Researcher: The surface this binder covers is a mostly helical face of a transcriptional regulator from Pseudomonadota, together with the start of its chain.

The target sequence is MLRLSKKLLFALEAVVDIAHNGGAEPVQSKEITRRQGIPQRYLEQVMQQLVHAEILEGVRGPRGGYRLARERRKITIGDIARVVRAMEKTDDPMADPAGSDLGHKVVRPVWQDIQDELMERLDGITVADLCQRAVEQGIRSEAMTRMDFSI

The 67-residue minibinder starts as NFKDDLDRFGRRMRDKAQRRAIAEGFGPRRVREARRIIQIGVDEGIFSREVLEGPIREAQDAAAARQ

Here is the predicted structure of the unmutated complex.
């Protein structure tokens, strides 16, 4: 079942952070935890799986860190969501063999169709789209001072 | 707005359940039951819409903070 989870949010925030801040230099995990407030342990787990899925790549050495393994236009929210879903190993509650004939023949197929439709929409949104929207929102909000720069 | 989007999503899900229940040969009582069950699932599963829209808003806010 596709749900908003902390791991999914942390994964999306980390990838966007790397895409937005990763100019010439790789982005270090400690910078992501500091900027985004992501618990280090969760970030490490997510980053390992994102590297395994070839969404990110690790760069070793003193100037090492992470960068995108693909162009930001070639990475979708759906790609990231699939990685997180695999990590969580969450059983679909609708896969339980118990239940009524109405449930098995109607409710579960409809719910599956809706999950497929949501995933298809996530596959239509790229990391580039997220970065572009972030830039546009930041430009439109430049007059607004962030009173929480240290919060 | 968010309430309108949720209502539209809920109606679409209920209509899918109705069409499928009719196609499977269920009578009107079961059709209504299927619609009700889907509505309850939508009400409990509201987070699915936030997956589609929430990360974009958070990325926008993060970019603004970095300016």
């Amino acid at each position: 079942m596709l749900r908003l989870s902390k791991k999914l949010l942390f994964a999306l925030e980390a990838v966007v952070d790397i895409a937005h801040n990763g100019g010439a230099e790789p982005v270090q995990s400690k910078e992501i935890t500091r900027r985004q407030g992501i618990p280090q342990r969760y970030l490490e787990q997510v980053m390992q799986q994102l590297v395994h899925a070839e969404i990110l790549e690790g760069v070793r050495g003193p100037r090492g860190g992470y960068r995108l393994a693909r162009e930001r236009r070639k990475i979708t929210i759906g790609d990231i969501a699939r990685v997180v879903r695999a990590m969580e190993k969450t059983d679909d509650p609708m896969a339980d063999p118990a239940g009524s004939d109405l449930g098995h023949k109607v409710v579960r197929p409809v719910w599956q169709d809706i999950q497929d439709e949501l995933m298809e929409r996530l596959d239509g949104i790229t990391v580039a789209d997220l970065c572009q929207r972030a830039v546009e929102q930041g430009i439109r909000s430049e007059a607004m001072t962030r009173m929480d720069f240290s919060i | 707005n968010f309430k309108d989007d949720l209502d539209r999503f809920g109606r679409r899900m209920r209509d899918k359940a109705q069409r499928r229940a009719i196609a499977e040969g269920f009578g009107p009582r079961r059709v209504r039951e299927a619609r009700r069950i889907i509505q309850i699932g939508v009400d409990e599963g509201i987070f699915s819409r936030e997956v589609l829209e929430g990360p974009i808003r958070e990325a926008q806010d993060a970019a603004a903070a970095r300016q």

What does mutating binder alanine 34 to aspartate, in the second helix, do?

Modeller: It ranks lower. All structures here are computed, and each effect reflects a predicted interface score, not a measurement. Neither version has a reliable placement on the target, so contacts cannot explain the drop. The starting design remains the baseline, the best so far.

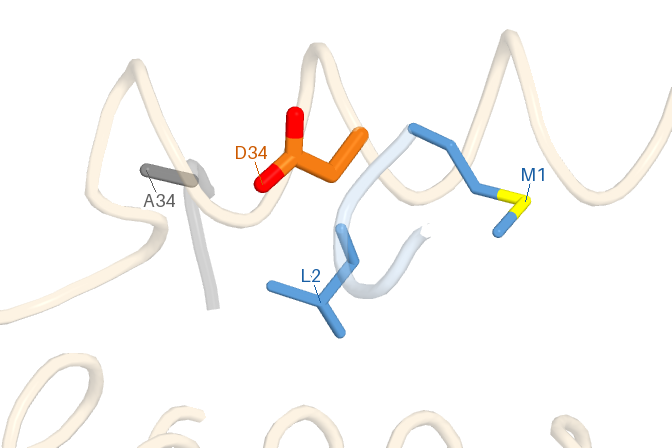
Alanine 34 to aspartate near target Met1 and Leu2, with the old binder overlaid on the new pose, the old side chain gray, the new orange and target residues blue. Dashes in these pictures mark polar contacts in a single prediction; the description keeps to bonds found in a majority of the models.

Researcher: And methionine 13 to phenylalanine, in the first helix?

Modeller: Predicted affinity is higher, making this the baseline. The binder now has a credible pose, with Phe13 against target Val110, Asp113, Ile114 and Glu117. A rigid ring probably covers this partly hydrophobic patch better than flexible methionine.

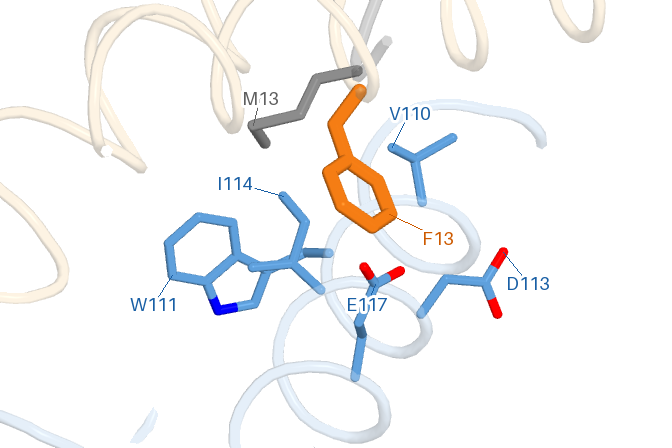
Methionine 13 to phenylalanine, with target Val110, Trp111, Asp113, Ile114 and Glu117.

Researcher: What about arginine 20 to lysine, glutamate 33 to lysine, isoleucine 46 to leucine and serine 48 to threonine?

Modeller: They are predicted to be tolerated, leaving the baseline unchanged. In the first helix, Lys20 still lies against target Val106 and Pro109 but lacks arginine's hydrogen bond to the Lys105 backbone. In the second, position 33 keeps touching target Leu102, while 46 and 48 lose backbone hydrogen bonds with target Leu4 as the pose shifts. Those bonds appear dispensable.

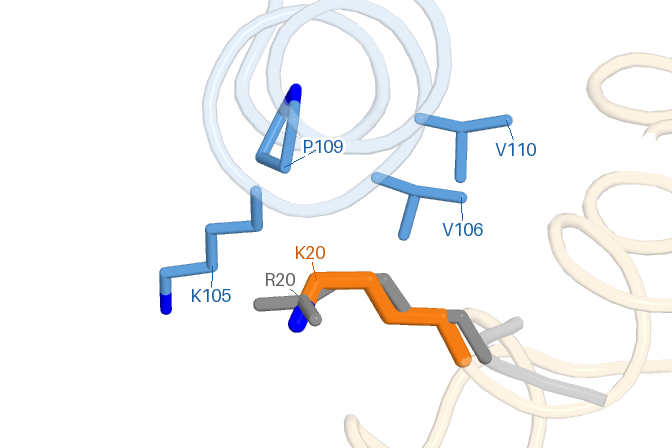
Arginine 20 to lysine, with target Lys105, Val106, Pro109 and Val110.

Researcher: Suppose the second helix takes arginine 30 to lysine and isoleucine 37 to glutamate.

Modeller: The variant ranks about level and is not kept. The binder moves, yet position 30 still meets target Leu102 and position 37 still meets Val107. Glutamate's methylene groups may supply some of isoleucine's packing.

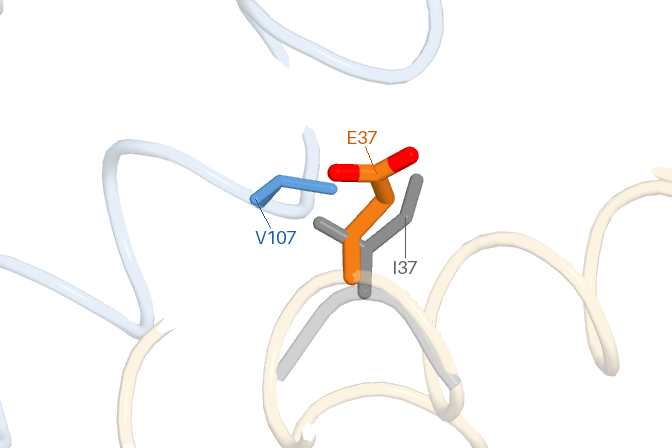
Isoleucine 37 to glutamate, with target Val107.

Researcher: How about phenylalanine 13 to tryptophan, glutamate 24 to tyrosine, glutamate 44 to aspartate and valine 51 to methionine?

Modeller: That set is predicted to be damaging, so the baseline stays. No dependable pose remains. Previously, Phe13 covered its patch, Glu24 met target Lys105 and Val106, Glu44 grazed Arg3, and Val51 touched Ser5. Tryptophan may be too bulky, but any of the four could be responsible.

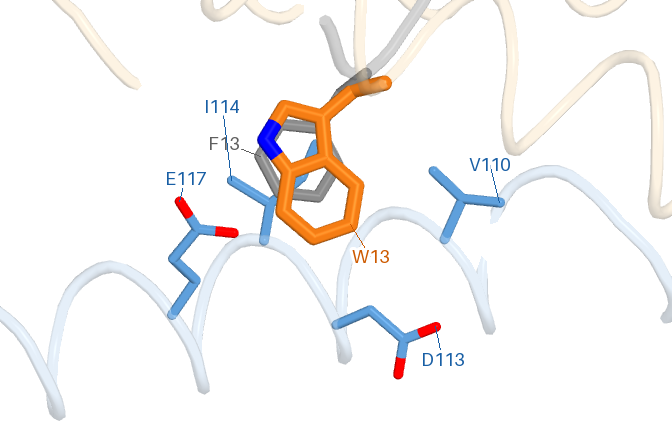
Phenylalanine 13 to tryptophan, with target Val110, Asp113, Ile114 and Glu117.

Researcher: And phenylalanine 13 to leucine with arginine 20 to alanine?

Modeller: Predicted affinity is much lower, the pose becomes uncertain, and the pair is discarded. The first helix gives up both the ring against target Ile114 and the long side chain reaching Lys105, Val106 and Pro109. The smaller replacements plausibly cover too little, though their effects cannot be separated.

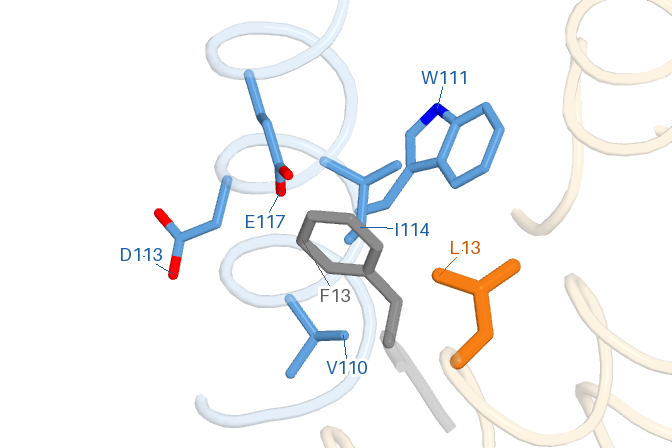
Phenylalanine 13 to leucine, with target Val110, Trp111, Asp113, Ile114 and Glu117.

Researcher: What comes of arginine 30 to glutamate, glycine 41 to alanine, arginine 49 to leucine and glutamate 53 to leucine, all in the second helix?

Modeller: This ranks higher and becomes the baseline. Arg49 only brushed target Arg3, and Glu53 had no lasting partner. In a shifted pose, Leu49 meets target Leu118 and Arg121, while Leu53 meets Arg121, Leu122 and Ile125. Ala41 sits more firmly against target Trp111, Glu30 stays on Leu102, and binder Asp5 gains a salt bridge to Arg121. Matching hydrophobic surfaces is the likely benefit, although no mutation is isolated.

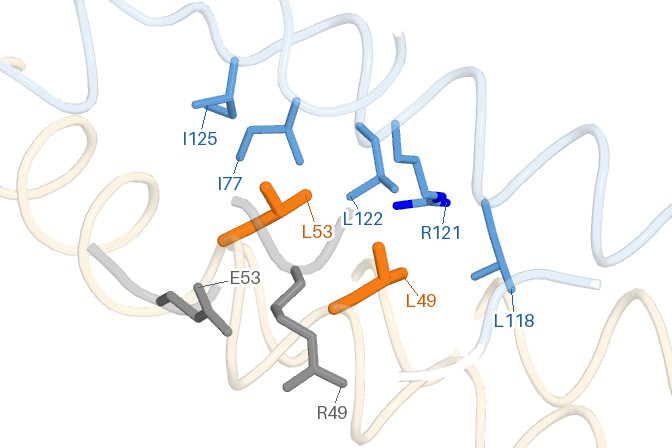
Glutamate 53 to leucine and arginine 49 to leucine, with target Ile77, Leu118, Arg121, Leu122 and Ile125, and the old binder overlaid on the new pose.

Researcher: Then phenylalanine 13 to tyrosine with serine 48 to valine?

Modeller: The pair is predicted to be advantageous and is carried forward. Tyr13 keeps the ring's contacts, adds target Val110 and hydrogen-bonds to Glu117. Ser48 only skimmed target Leu4, whereas Val48 lightly touches Leu2, Arg3 and Leu4, where a nonpolar group may fit better. Either mutation could account for the gain.

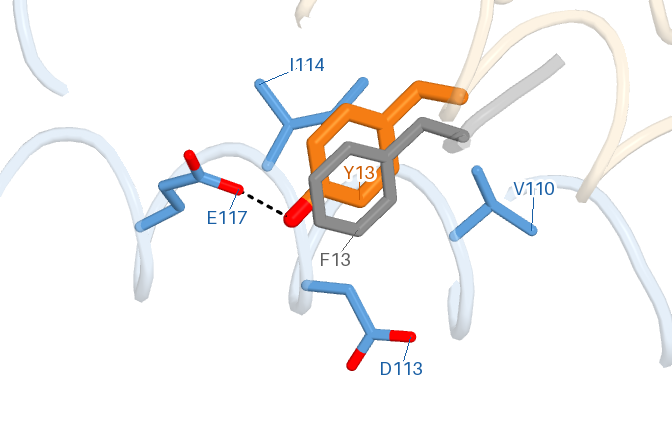
Phenylalanine 13 to tyrosine, with target Val110, Asp113, Ile114 and Glu117.

Researcher: What happens with arginine 20 to tyrosine and leucine 49 to aspartate?

Modeller: The variant ranks far lower and is dropped. Tyr20 retains packing and trades the hydrogen bond to target Lys105 for one to Asp113. Asp49 hardly reaches target Leu118 and loses Arg121, whose salt bridge with binder Asp5 also goes. A short, charged side chain beside that leucine is a plausible cause, though Tyr20 may contribute.

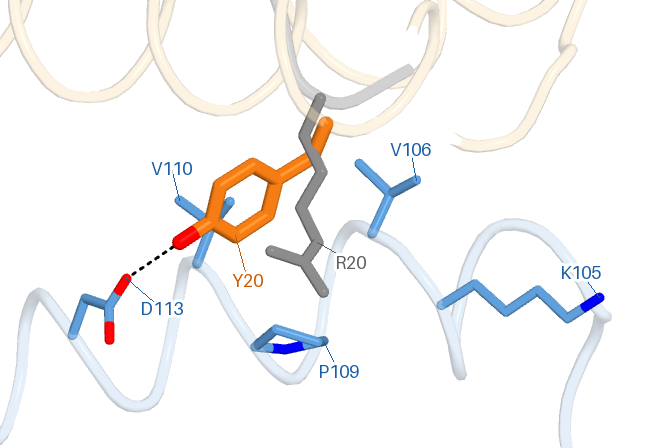
Arginine 20 to tyrosine, with target Lys105, Val106, Pro109, Val110 and Asp113.

Researcher: Consider glutamate 30 to leucine, glutamate 33 to phenylalanine, valine 51 to alanine and isoleucine 56 to tyrosine.

Modeller: Predicted affinity is about the same, so the baseline holds. Leu30 keeps the contact with target Leu102, and Phe33 weakens it. Ala51 retains target Leu4 but loses Ala143, while Tyr56 retains Ile125 and swaps Leu130 for Asp129. Extra hydrophobicity near Leu102 brings no evident gain in this combination.

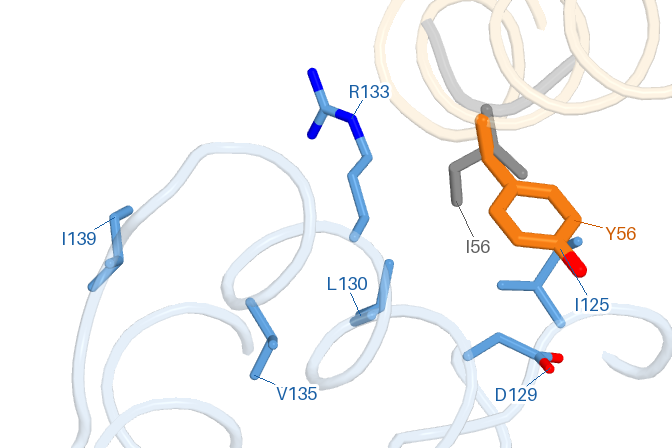
Isoleucine 56 to tyrosine, with target Ile125, Asp129, Leu130, Arg133, Val135 and Ile139.

Researcher: What if tyrosine 13 to phenylalanine is the only mutation?

Modeller: It is predicted to be tolerated, and Tyr13 stays. The Glu117 hydrogen bond and Val110 contact vanish, but the ring still covers target Asp113, Ile114 and Glu117. The hydroxyl therefore seems to add little, which points to binder Val48 as the likelier source of the earlier gain.

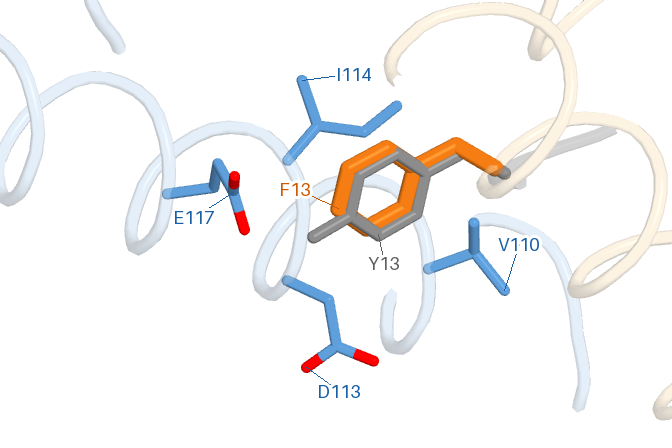
Tyrosine 13 to phenylalanine, with target Val110, Asp113, Ile114 and Glu117.

Researcher: And valine 42 to glutamate with leucine 52 to glutamate, in the second helix?

Modeller: These are predicted to be severely damaging and are not kept. Position 42 grazes target Ile114 either way. Leu52 nestled against target Leu4 and Leu122, but Glu52 holds no stable contact, and binder Leu53 loses Ile125. Burying a carboxylate among leucines is costly, making position 52 the likelier cause, though both mutations add charge.

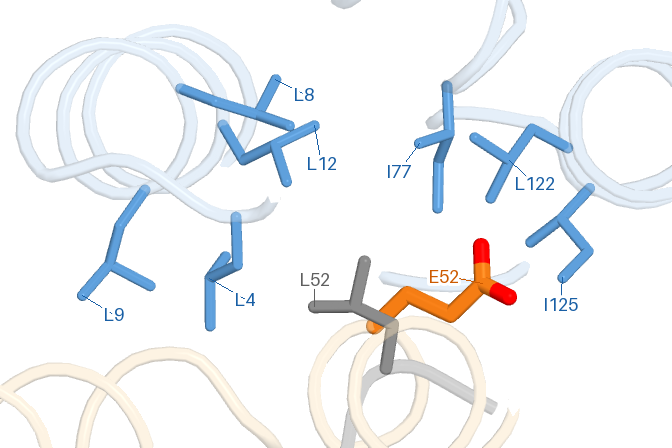
Leucine 52 to glutamate, with target Leu4, Leu8, Leu9, Leu12, Ile77, Leu122 and Ile125.

Researcher: How do phenylalanine 26 to histidine, in the loop between the helices, and isoleucine 38 to glycine fare?

Modeller: They rank about equal to the baseline, which stands. His26 keeps target Asp101 and Leu102 but loses Val106. Gly38 gives up Val107, Val110 and Ile114 entirely. New contacts from binder Phe9 to Ile114 and Lys16 to Val110 might compensate, but other contacts disappear too, so this tolerance is not well explained.

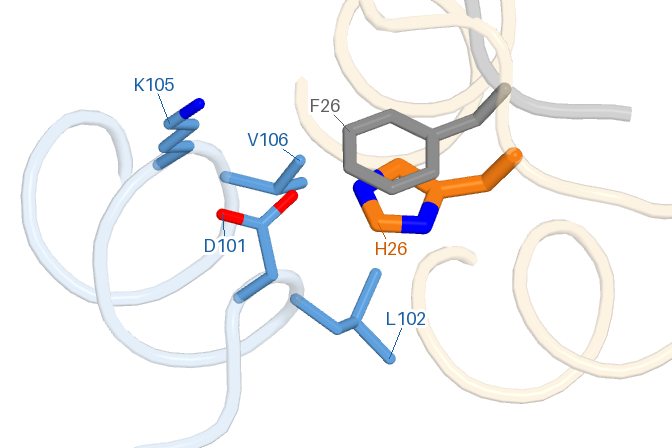
Phenylalanine 26 to histidine, with target Asp101, Leu102, Lys105 and Val106.

Researcher: What of alanine 17 to valine, arginine 20 to histidine, phenylalanine 26 to lysine and valine 42 to alanine?

Modeller: Predicted affinity is far lower, and the set is dropped. Val17 still meets target Val110, and position 42 remains a light contact. His20 keeps only target Val106, losing Pro109 and the Lys105 hydrogen bond. Lys26 exchanges the ring's packing for a salt bridge with Asp101. Lost packing may explain the fall, without identifying one mutation.

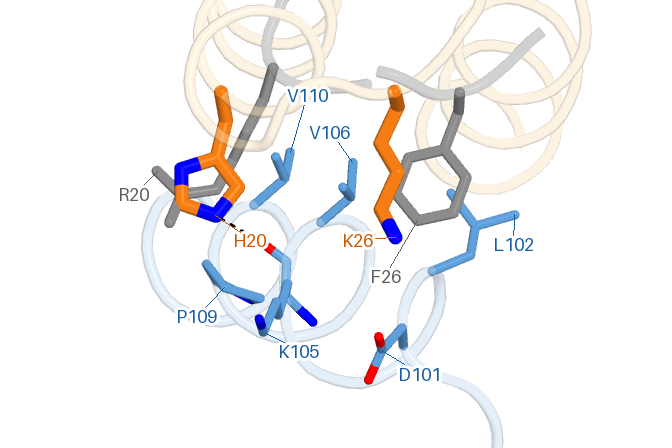
Arginine 20 to histidine and phenylalanine 26 to lysine, with target Asp101, Leu102, Lys105, Val106, Pro109 and Val110.

Researcher: And phenylalanine 26 to valine alone?

Modeller: The ranking hardly moves, and Phe26 stays. Valine loses target Asp101 and Val106 and only brushes Leu102, so the ring looks optional. Its loss alone is thus unlikely to explain the previous drop.

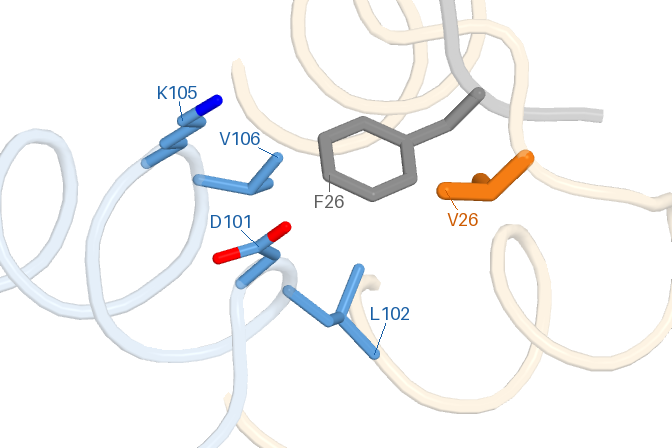
Phenylalanine 26 to valine, with target Asp101, Leu102, Lys105 and Val106.

Researcher: What about valine 42 to isoleucine and glycine 45 to alanine, in the second helix?

Modeller: Predicted affinity is higher, giving a new baseline. Ile42 skims target Ile114 as valine did, and Ala45 adds a light touch on Ile114 to glycine's on Leu118. Binder Val48 gains Leu118, while some packing elsewhere is lost. The contacts offer little explanation; a snugger fit or alanine's greater helix propensity might help.

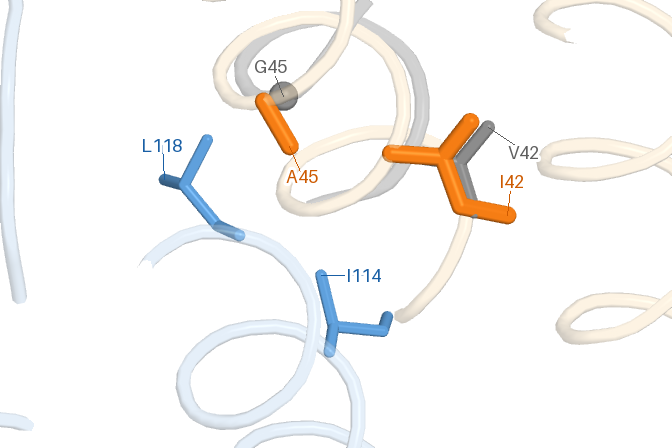
Glycine 45 to alanine and valine 42 to isoleucine, with target Ile114 and Leu118.

Researcher: And aspartate 4 to glutamate with arginine 29 to glutamate, one in each helix?

Modeller: Both together are predicted to be neutral, and the baseline stays. Neither position consistently touches the target, before or after. Elsewhere, binder Glu50 loses its salt bridge to target Arg146 amid small packing changes, without evident net cost.

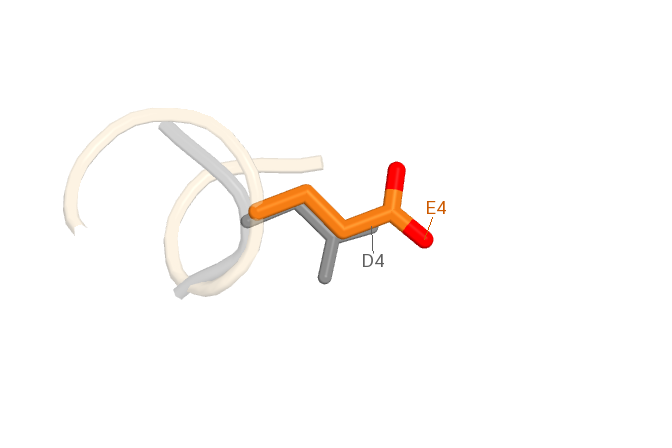
Aspartate 4 to glutamate, with no target residue near enough to draw.

Researcher: Does aspartate 7 to arginine, in the first helix, matter?

Modeller: It ranks about the same and is not adopted. Neither side chain engages the target, which probably explains why reversing the charge does so little.

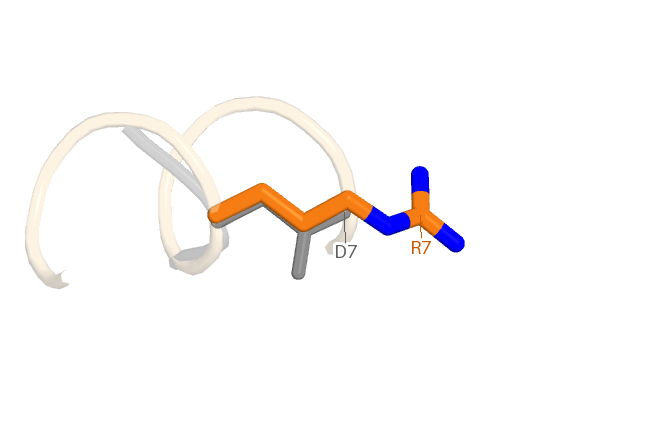
Aspartate 7 to arginine, with no target residue in close range.

Researcher: And glutamine 18 to arginine, in the same helix?

Modeller: Predicted affinity is essentially unchanged, so Gln18 stays. This position also lacks a steady partner on the target with either residue.

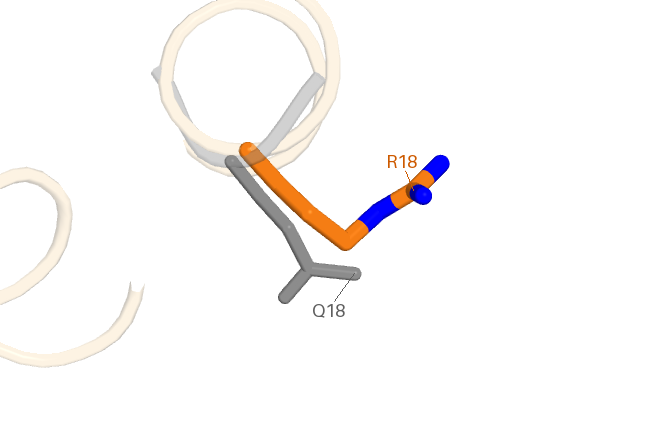
Glutamine 18 to arginine, with no target residue close enough to show.

Researcher: Which design is best overall?

Modeller: The baseline carrying Tyr13, Glu30, Ala41, Ile42, Ala45, Val48, Leu49 and Leu53. It ranks far higher than the start and has a confidently predicted interface.

Its sequence is NFKDDLDRFGRRYRDKAQRRAIAEGFGPREVREARRIIQIAIDEAIFVLEVLLGPIREAQDAAAARQ

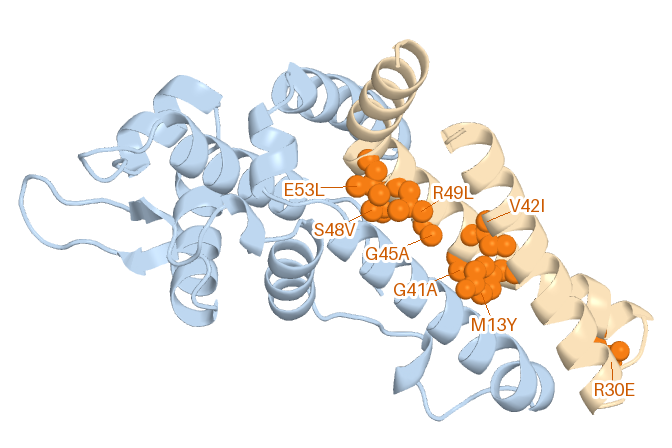
The whole final complex, with the target pale blue, the binder pale orange and side chains that differ from the start as orange spheres.

Researcher: What does this target want from a binder?

Modeller: The predictions favor phenylalanine or tyrosine at binder position 13, over target Asp113, Ile114 and Glu117, and a long, basic residue at 20, over Val106 and Pro109. They also favor a nonpolar second-helix face: valine at 48 and leucines at 49, 52 and 53, against target Leu4, Leu12, Leu118, Leu122 and Ile125. Alanines at 41 and 45 and isoleucine at 42 suit the stretch by target Trp111 and Ile114, though these gains come only in combinations.

Salt bridges from binder Asp5, Arg12, Lys16 and Glu50 border this core, but none is shown to be essential. Positions 26, 30 and 33 accept some variety, and 4, 7, 18 and 29 matter little in these variants.

The predictions favor avoiding aspartate at 34, acidic residues at 42, 49 and 52, leucine or tryptophan at 13, and alanine, tyrosine or histidine at 20. Apart from Asp34, each of these warnings rests on a variant with several mutations.